# Nanobody design against bacterial ribosomal protein bS20

Target, the small ribosomal subunit protein bS20: MPNIQSAKKRLRQSLVRRGRNRSAKSTIKTAIKRLQASVQAKEFDAARAQLTSLSKLLDQTASKGIIHSNKASRTKSRLSHFVKKAAAA

Starting nanobody (VHH): DVQLVESGGGSVQAGGSLRLSCAASGRTFFIYIMAWFRQAPGKEREFVVAIEVDGGDTSYADSVKGRFTISVDNAKDTVYLQMNSLKPEDTAVYYCAADLFGDLDDDDYDYWGLGTQVTVSS

The site was a largely helical surface of bS20. Its hydrophobic residues, I28, I32, L58, I67, L79 and F82, lay among basic ones, including R22, K25, K29, K33, K71, R74 and R78, and the polar Q36, Q40 and T75. The starting nanobody met this surface with CDR1 (R27, F29, F30, Y32), CDR2 (D54) and an aspartate-rich CDR3 (the stretch from D99 to D110). Residues are numbered sequentially along each chain, not by an antibody scheme.

All structures and effects described here were computed, and none was confirmed by experiment. Every edit was made in the binder, and each variant was compared with its parent, the best design up to that point.

## F101E

The predicted effect of F101E was strongly negative. In the parent, this CDR3 phenylalanine nestled among target I28, I32, L58, I67, K71 and T75. The variant could not be placed reliably on the target. Although the wider site is basic, this pocket is mostly hydrophobic, and a carboxylate would probably pay heavily for leaving water to enter it.

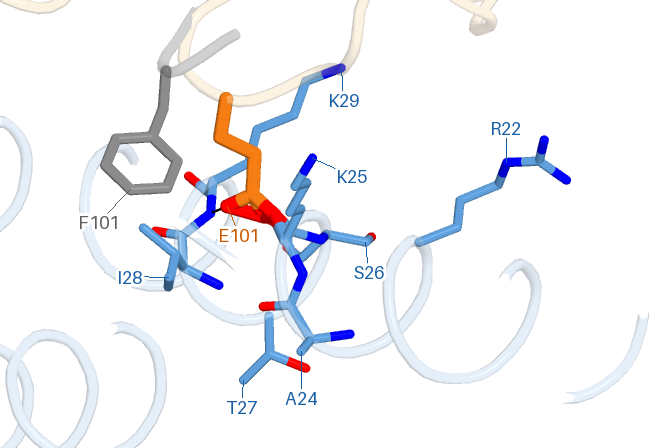
F101E near target K25, I28 and K29, with the old side chain in gray, the new one in orange and target residues in blue. In every panel, a dashed line is a polar contact in that particular model; some don't hold up in repeat predictions, and the text doesn't count them.

## F30W and D107E

Together, F30W and D107E had an essentially neutral predicted effect. In CDR1, the tryptophan touched target I32, Q36, L79 and F82, just as the phenylalanine had. In CDR3, the longer glutamate kept the salt bridge to target R22 and also reached R18. Both edits may have mattered little, or they may have offset each other. Neither was kept.

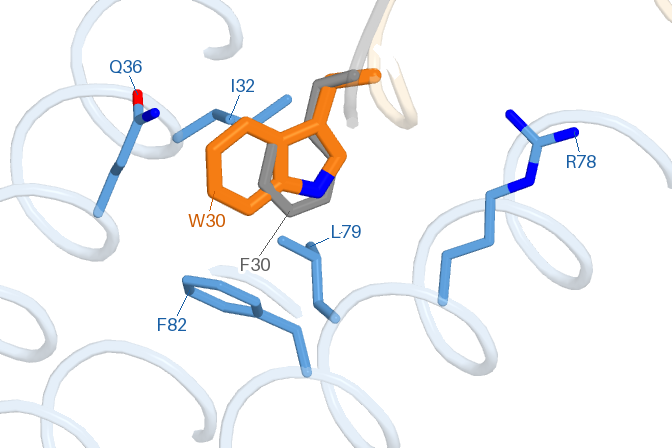
F30W with target I32, Q36, R78, L79 and F82.

## R27I and D110Y

Combining R27I with D110Y gave a negative predicted effect. Binder R27 in CDR1 had hydrogen-bonded to target Q40, while D110 in CDR3 lay against target K29 and formed a salt bridge with it. An isoleucine side chain cannot hydrogen-bond and tyrosine lacks the charge, so either edit could have been responsible. The variant's position on the target was uncertain, and both edits were dropped.

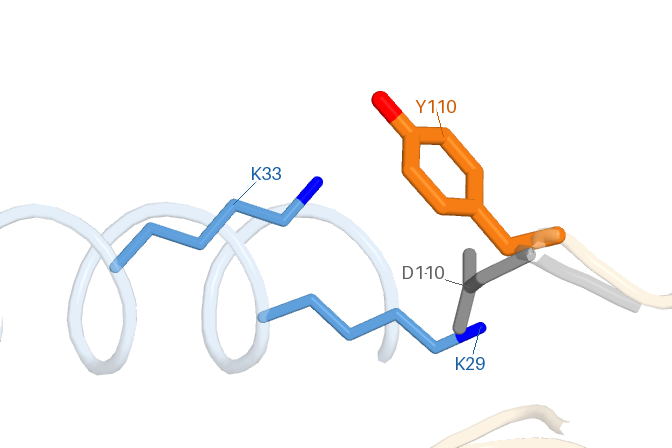
D110Y beside target K29 and K33, with the variant laid onto the parent's pose.

## G102D

For G102D, the predicted effect was negative. This CDR3 glycine, next to binder F101, had hydrogen-bonded to target K71 through its backbone. No dependable binding mode emerged with aspartate, although its charge should suit the nearby lysines. The loop may need the small size or backbone freedom of glycine here.

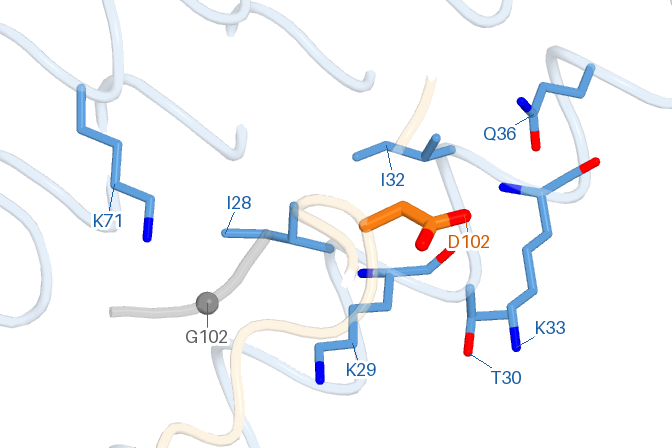
G102D near target K29, I32 and K71, with the variant superposed on the parent's pose.

## D108K

D108K produced a large negative predicted effect. The CDR3 aspartate had made only glancing contact with target R22 and K29, so lost contacts hardly explain a change of this size, and the variant had no trustworthy placement to inspect. Reversing the charge probably weakened the loop's overall attraction to the basic surface, or disturbed its shape.

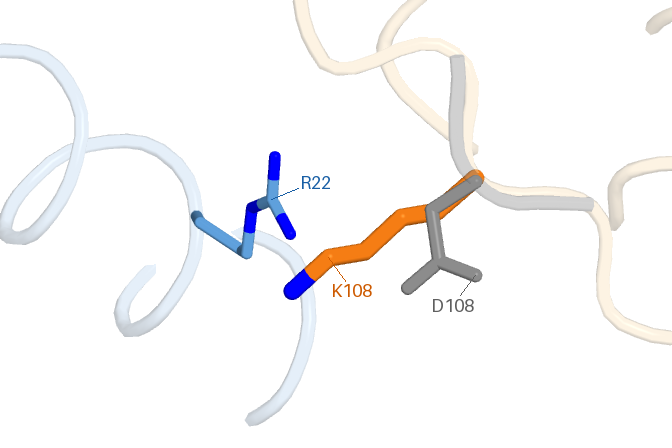
D108K and target R22, with the variant laid onto the parent's pose.

## D99Y

The predicted effect was negative for D99Y. Near the start of CDR3, D99 had formed a salt bridge with target K29. Tyrosine removed that charge and added a bulky ring, and the modelled complex became uncertain. Either change could account for the result.

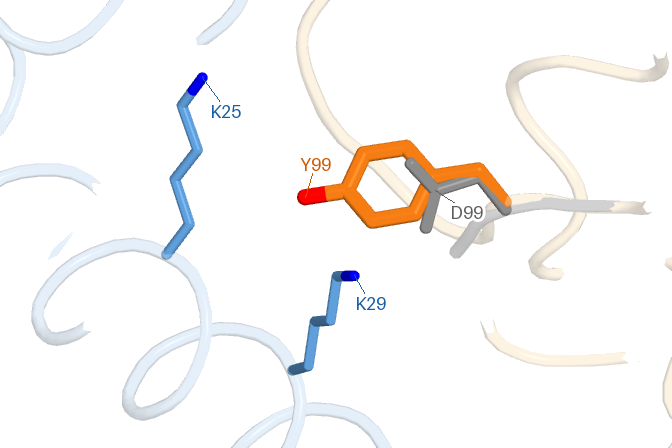
D99Y near target K25 and K29, with the variant overlaid on the parent's pose.

## D54Q and F101I

As a pair, D54Q and F101I had a negative predicted effect. The first gave up the CDR2 salt bridge to target R78. The second offered a shorter, branched side chain to the pocket around target I28, I32, L58 and I67, keeping the hydrophobic character but not the flat ring. The variant found no convincing position on the target, and the cost could not be divided between the edits.

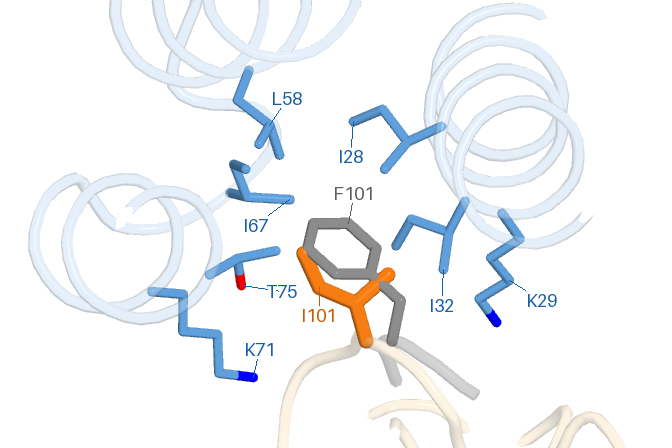
F101I with target I28, I32, L58, I67, K71 and T75.

## G102E and D103K

With G102E and D103K, the predicted effect was strongly negative. In the parent's CDR3, the G102 backbone bonded to target K71, and D103 formed salt bridges with target K25 and K71. The variant's arrangement was unresolved. A lysine facing those lysines would be expected to repel them, but the glycine was lost too, so the charge reversal cannot take all the blame.

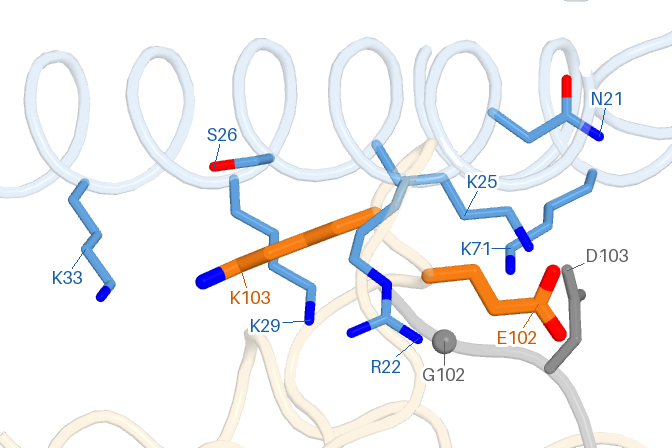
G102E and D103K near target K25, K29 and K71, with the variant laid onto the parent's pose.

## D54S and G102K

A negative predicted effect followed from D54S with G102K. Serine could not reproduce the salt bridge from binder D54 to target R78, and lysine put a positive side chain where the glycine backbone had met target K71. No reliable complex was obtained. Every variant that replaced G102 had fared poorly, whichever charge it introduced, which is consistent with a need for glycine, though only G102D tested the position alone.

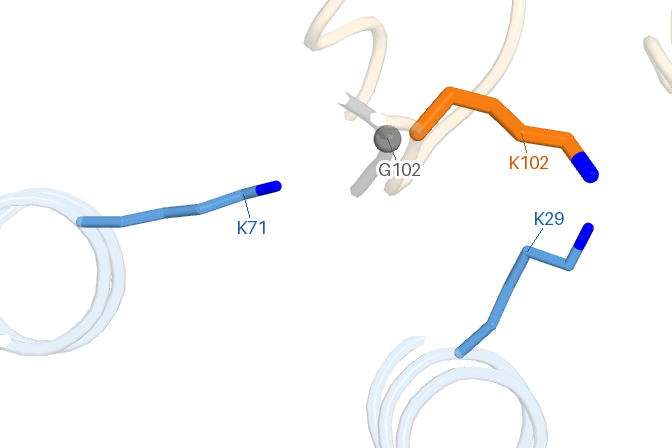
G102K with target K29 and K71.

## R27Q and Y32R

The CDR1 edits R27Q and Y32R together had a positive predicted effect. Binder R27 had hydrogen-bonded to target Q40, whereas Q27 rested against target Q36 and made a backbone hydrogen bond with it. Binder Y32 had touched target K71, T75 and R78 and hydrogen-bonded to T75. Its replacement, R32, kept only the contact with R78, bringing like charges close together. Binder L100 also lost contact with target K29.

These contacts did not readily explain the gain, and either edit might have been its source. The variant became the parent, carrying both.

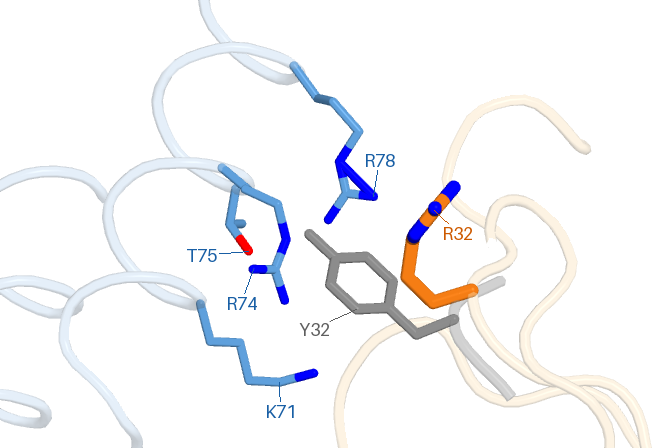
Y32R with target K71, R74, T75 and R78.

## R32Y

The predicted effect of the reversion R32Y was positive. In place of an arginine crowding target R78, the tyrosine lay against target K71 and R78 and again hydrogen-bonded to T75. A neutral ring probably suits this spot because it can cover the aliphatic stems of basic residues without repelling their tips.

Elsewhere, backbone hydrogen bonds formed from binder F29 to target R78 and from binder F101 to target K71, and L100 regained target K29. Binder F101 and D108 lost contacts with target K29, as did D110 with target K33.

This new parent differed from the start only by R27Q, which isolated that edit as beneficial. Removing a positive charge near a basic target is a plausible reason.

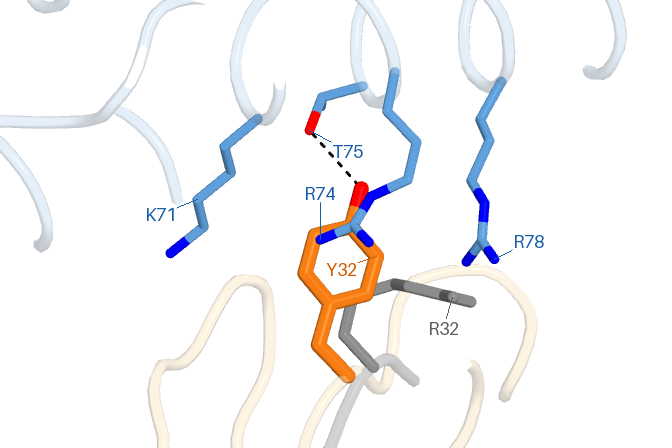
R32Y with target K71, R74, T75 and R78.

## F30W

On its own in the new parent, F30W had a negative predicted effect. The tryptophan touched the same target residues as the phenylalanine: I32, Q36, R78, L79 and F82. However, binder Y32 lost contact with target R78, and D110 no longer lay against target K29. The larger ring may have nudged its neighbors out of place. The earlier neutral result had involved both D107E and a different parent, so it did not show that tryptophan was harmless.

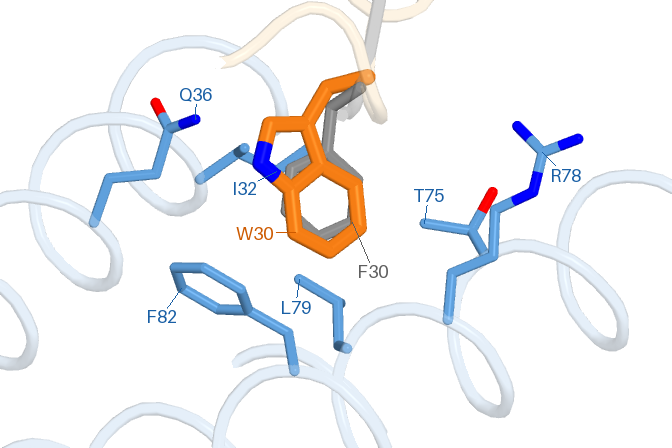
F30W among target I32, Q36, T75, R78, L79 and F82.

## F29A

F29A had a large negative predicted effect. In CDR1, the phenylalanine had covered target R78 and F82. Alanine preserved the backbone hydrogen bond to R78 but lost that packing. Other contacts went too: binder Y32 with target R78, the D107 salt bridge with target R22, and the packing of D110 against target K29. A sizeable side chain here apparently helped to seat the whole interface.

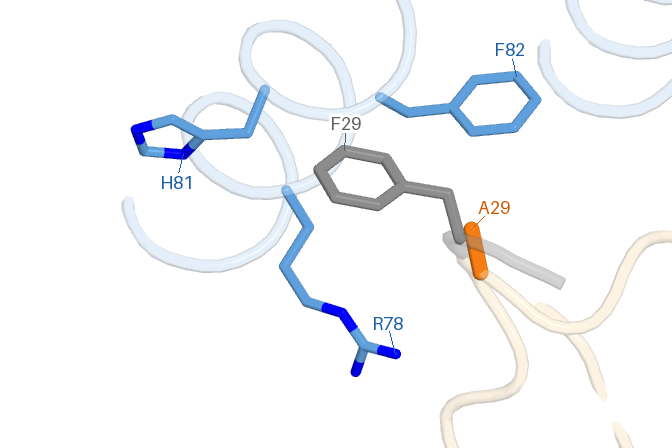
F29A with target R78, H81 and F82.

## F29M

For F29M at the same position, the predicted effect was positive. Like phenylalanine, methionine lay against target R78 and F82 and kept the backbone hydrogen bond to R78, so the contacts alone do not explain the gain. Its flexible chain may have followed the surface more closely while supplying the hydrophobic bulk that alanine lacked. The edit joined R27Q in the parent.

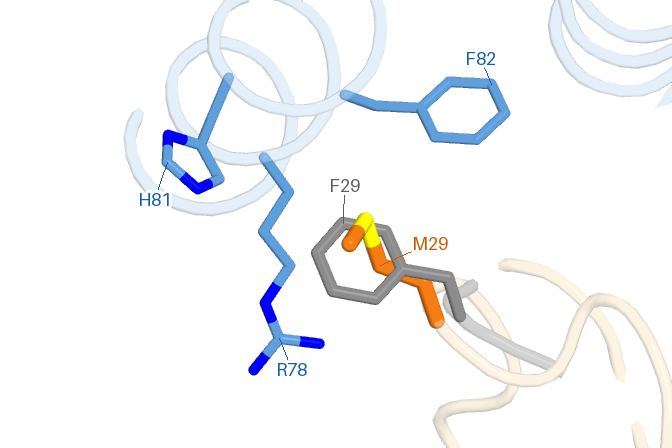
F29M with target R78, H81 and F82.

## F101L

The predicted effect of F101L was sharply negative. Leucine retained the backbone hydrogen bond to target K71 and contact with I32 and T75, but no longer packed against target I28, L58, I67 or K71. Hydrophobicity alone seemed insufficient, since the smaller side chain did not span the pocket as the ring had.

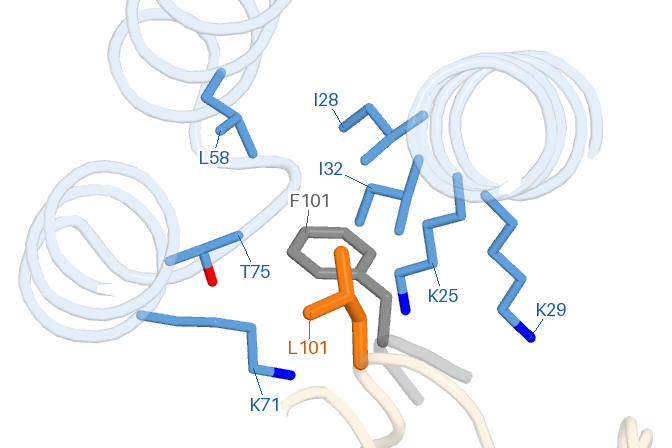
F101L with target I28, I32, L58, K71 and T75.

## D54N

D54N gave a negative predicted effect. In this parent, the CDR2 aspartate formed salt bridges with target R74 and R78, while asparagine managed only a hydrogen bond to R78. Because the side chains are nearly identical in size, the result points to the charge. It also fits the earlier variants with neutral glutamine or serine here, although each carried another edit.

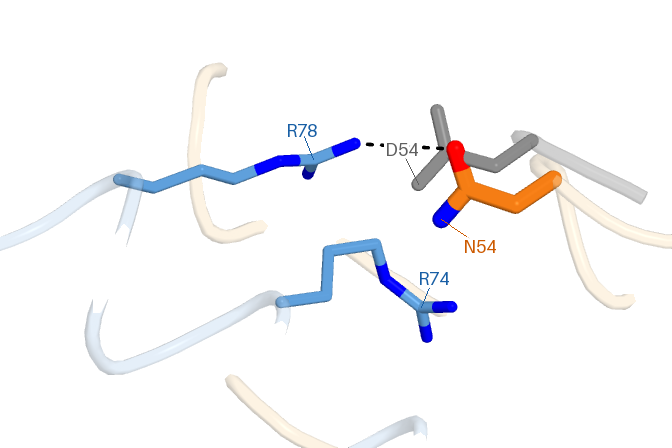
D54N with target R74 and R78.

## F101N

With F101N, the predicted effect was negative. The binder adopted a different pose, in which the asparagine merely grazed target R22 and K25, and the phenylalanine's pocket contacts and backbone bond to target K71 were gone. A small polar amide probably could not anchor CDR3 in a hydrophobic pocket. The contacts do not show why it cost less than leucine.

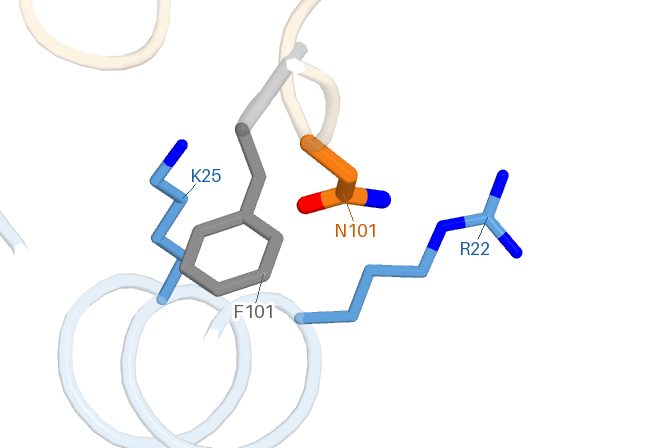
F101N near target R22 and K25, with the parent laid onto the variant's pose.

## F30L

A strongly negative predicted effect came from F30L. The phenylalanine had contacted target I32, R78, L79 and F82, whereas leucine touched only Q36 and F82. Nearby contacts shifted: binder Q27 gained a hydrogen bond to target Q36 and contact with F82, and M29 traded packing against target R78 for H81. Binder Y32 lost its hydrogen bond to target T75, and D54 its salt bridge to target R74. With tryptophan also unfavorable, this patch appeared to suit the size and shape of phenylalanine.

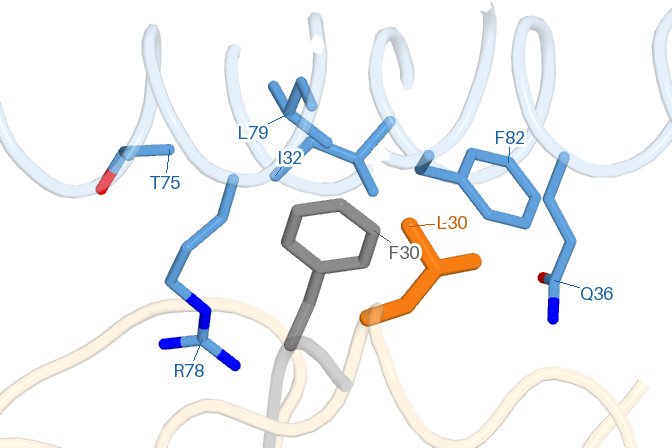
F30L among target I32, Q36, T75, R78, L79 and F82.

## F101K

The predicted effect of F101K was large and negative. The pose changed, and in place of the phenylalanine's contacts in the pocket, the lysine made only a backbone hydrogen bond with target K25. A positive charge is probably a poor match for both the hydrophobic floor and the basic rim. Like the other replacements here, it lacked the aromatic ring.

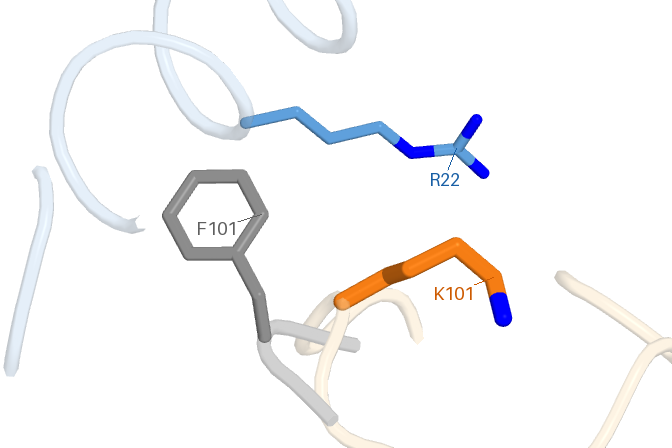
F101K and target R22, with the parent laid onto the variant's pose.

## The final design

The best design overall carried R27Q and F29M. Its predicted effect relative to the start was strongly positive, and its interface was modelled with confidence. Binder Q27 lay against target Q36 and hydrogen-bonded to Q40. CDR3 was unchanged in sequence, but D108 now made the salt bridge to target R22 that D107 had made at the start.

Final nanobody: DVQLVESGGGSVQAGGSLRLSCAASGQTMFIYIMAWFRQAPGKEREFVVAIEVDGGDTSYADSVKGRFTISVDNAKDTVYLQMNSLKPEDTAVYYCAADLFGDLDDDDYDYWGLGTQVTVSS

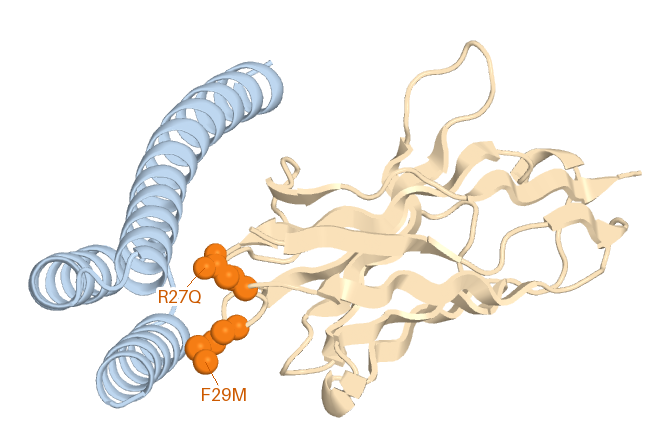
The final complex, with the target in pale blue, the binder in pale orange and the side chains that differ from the start as orange spheres.

## What bS20 wants from a binder

The predictions favored well-fitted hydrophobic anchors surrounded by acidic residues. Binder F101 filled the pocket of target I28, I32, L58 and I67, and no aliphatic, polar or charged replacement tried could match it. Binder F30 covered target I32, L79 and F82, where leucine seemed too small and tryptophan too large. Binder position 29 needed hydrophobic bulk against target R78 and F82, with methionine preferred to phenylalanine. Tyrosine was favored over arginine at binder position 32, beside target K71, T75 and R78, as was glutamine at position 27.

Around these anchors, the predictions favored keeping binder D54 opposite target R74 and R78, and the CDR3 aspartates facing target R22, K25, K29, K33 and K71. The clearest evidence came from D54, D99 and D108, each tested alone. Acid was not welcome everywhere, since binder position 101 preferred its ring and position 102 its glycine. The changes the predictions argued against were shrinking the anchors, putting charge into the pocket, adding a side chain at binder position 102, and neutralizing or reversing acidic residues near the basic rim, even one that hardly touched it.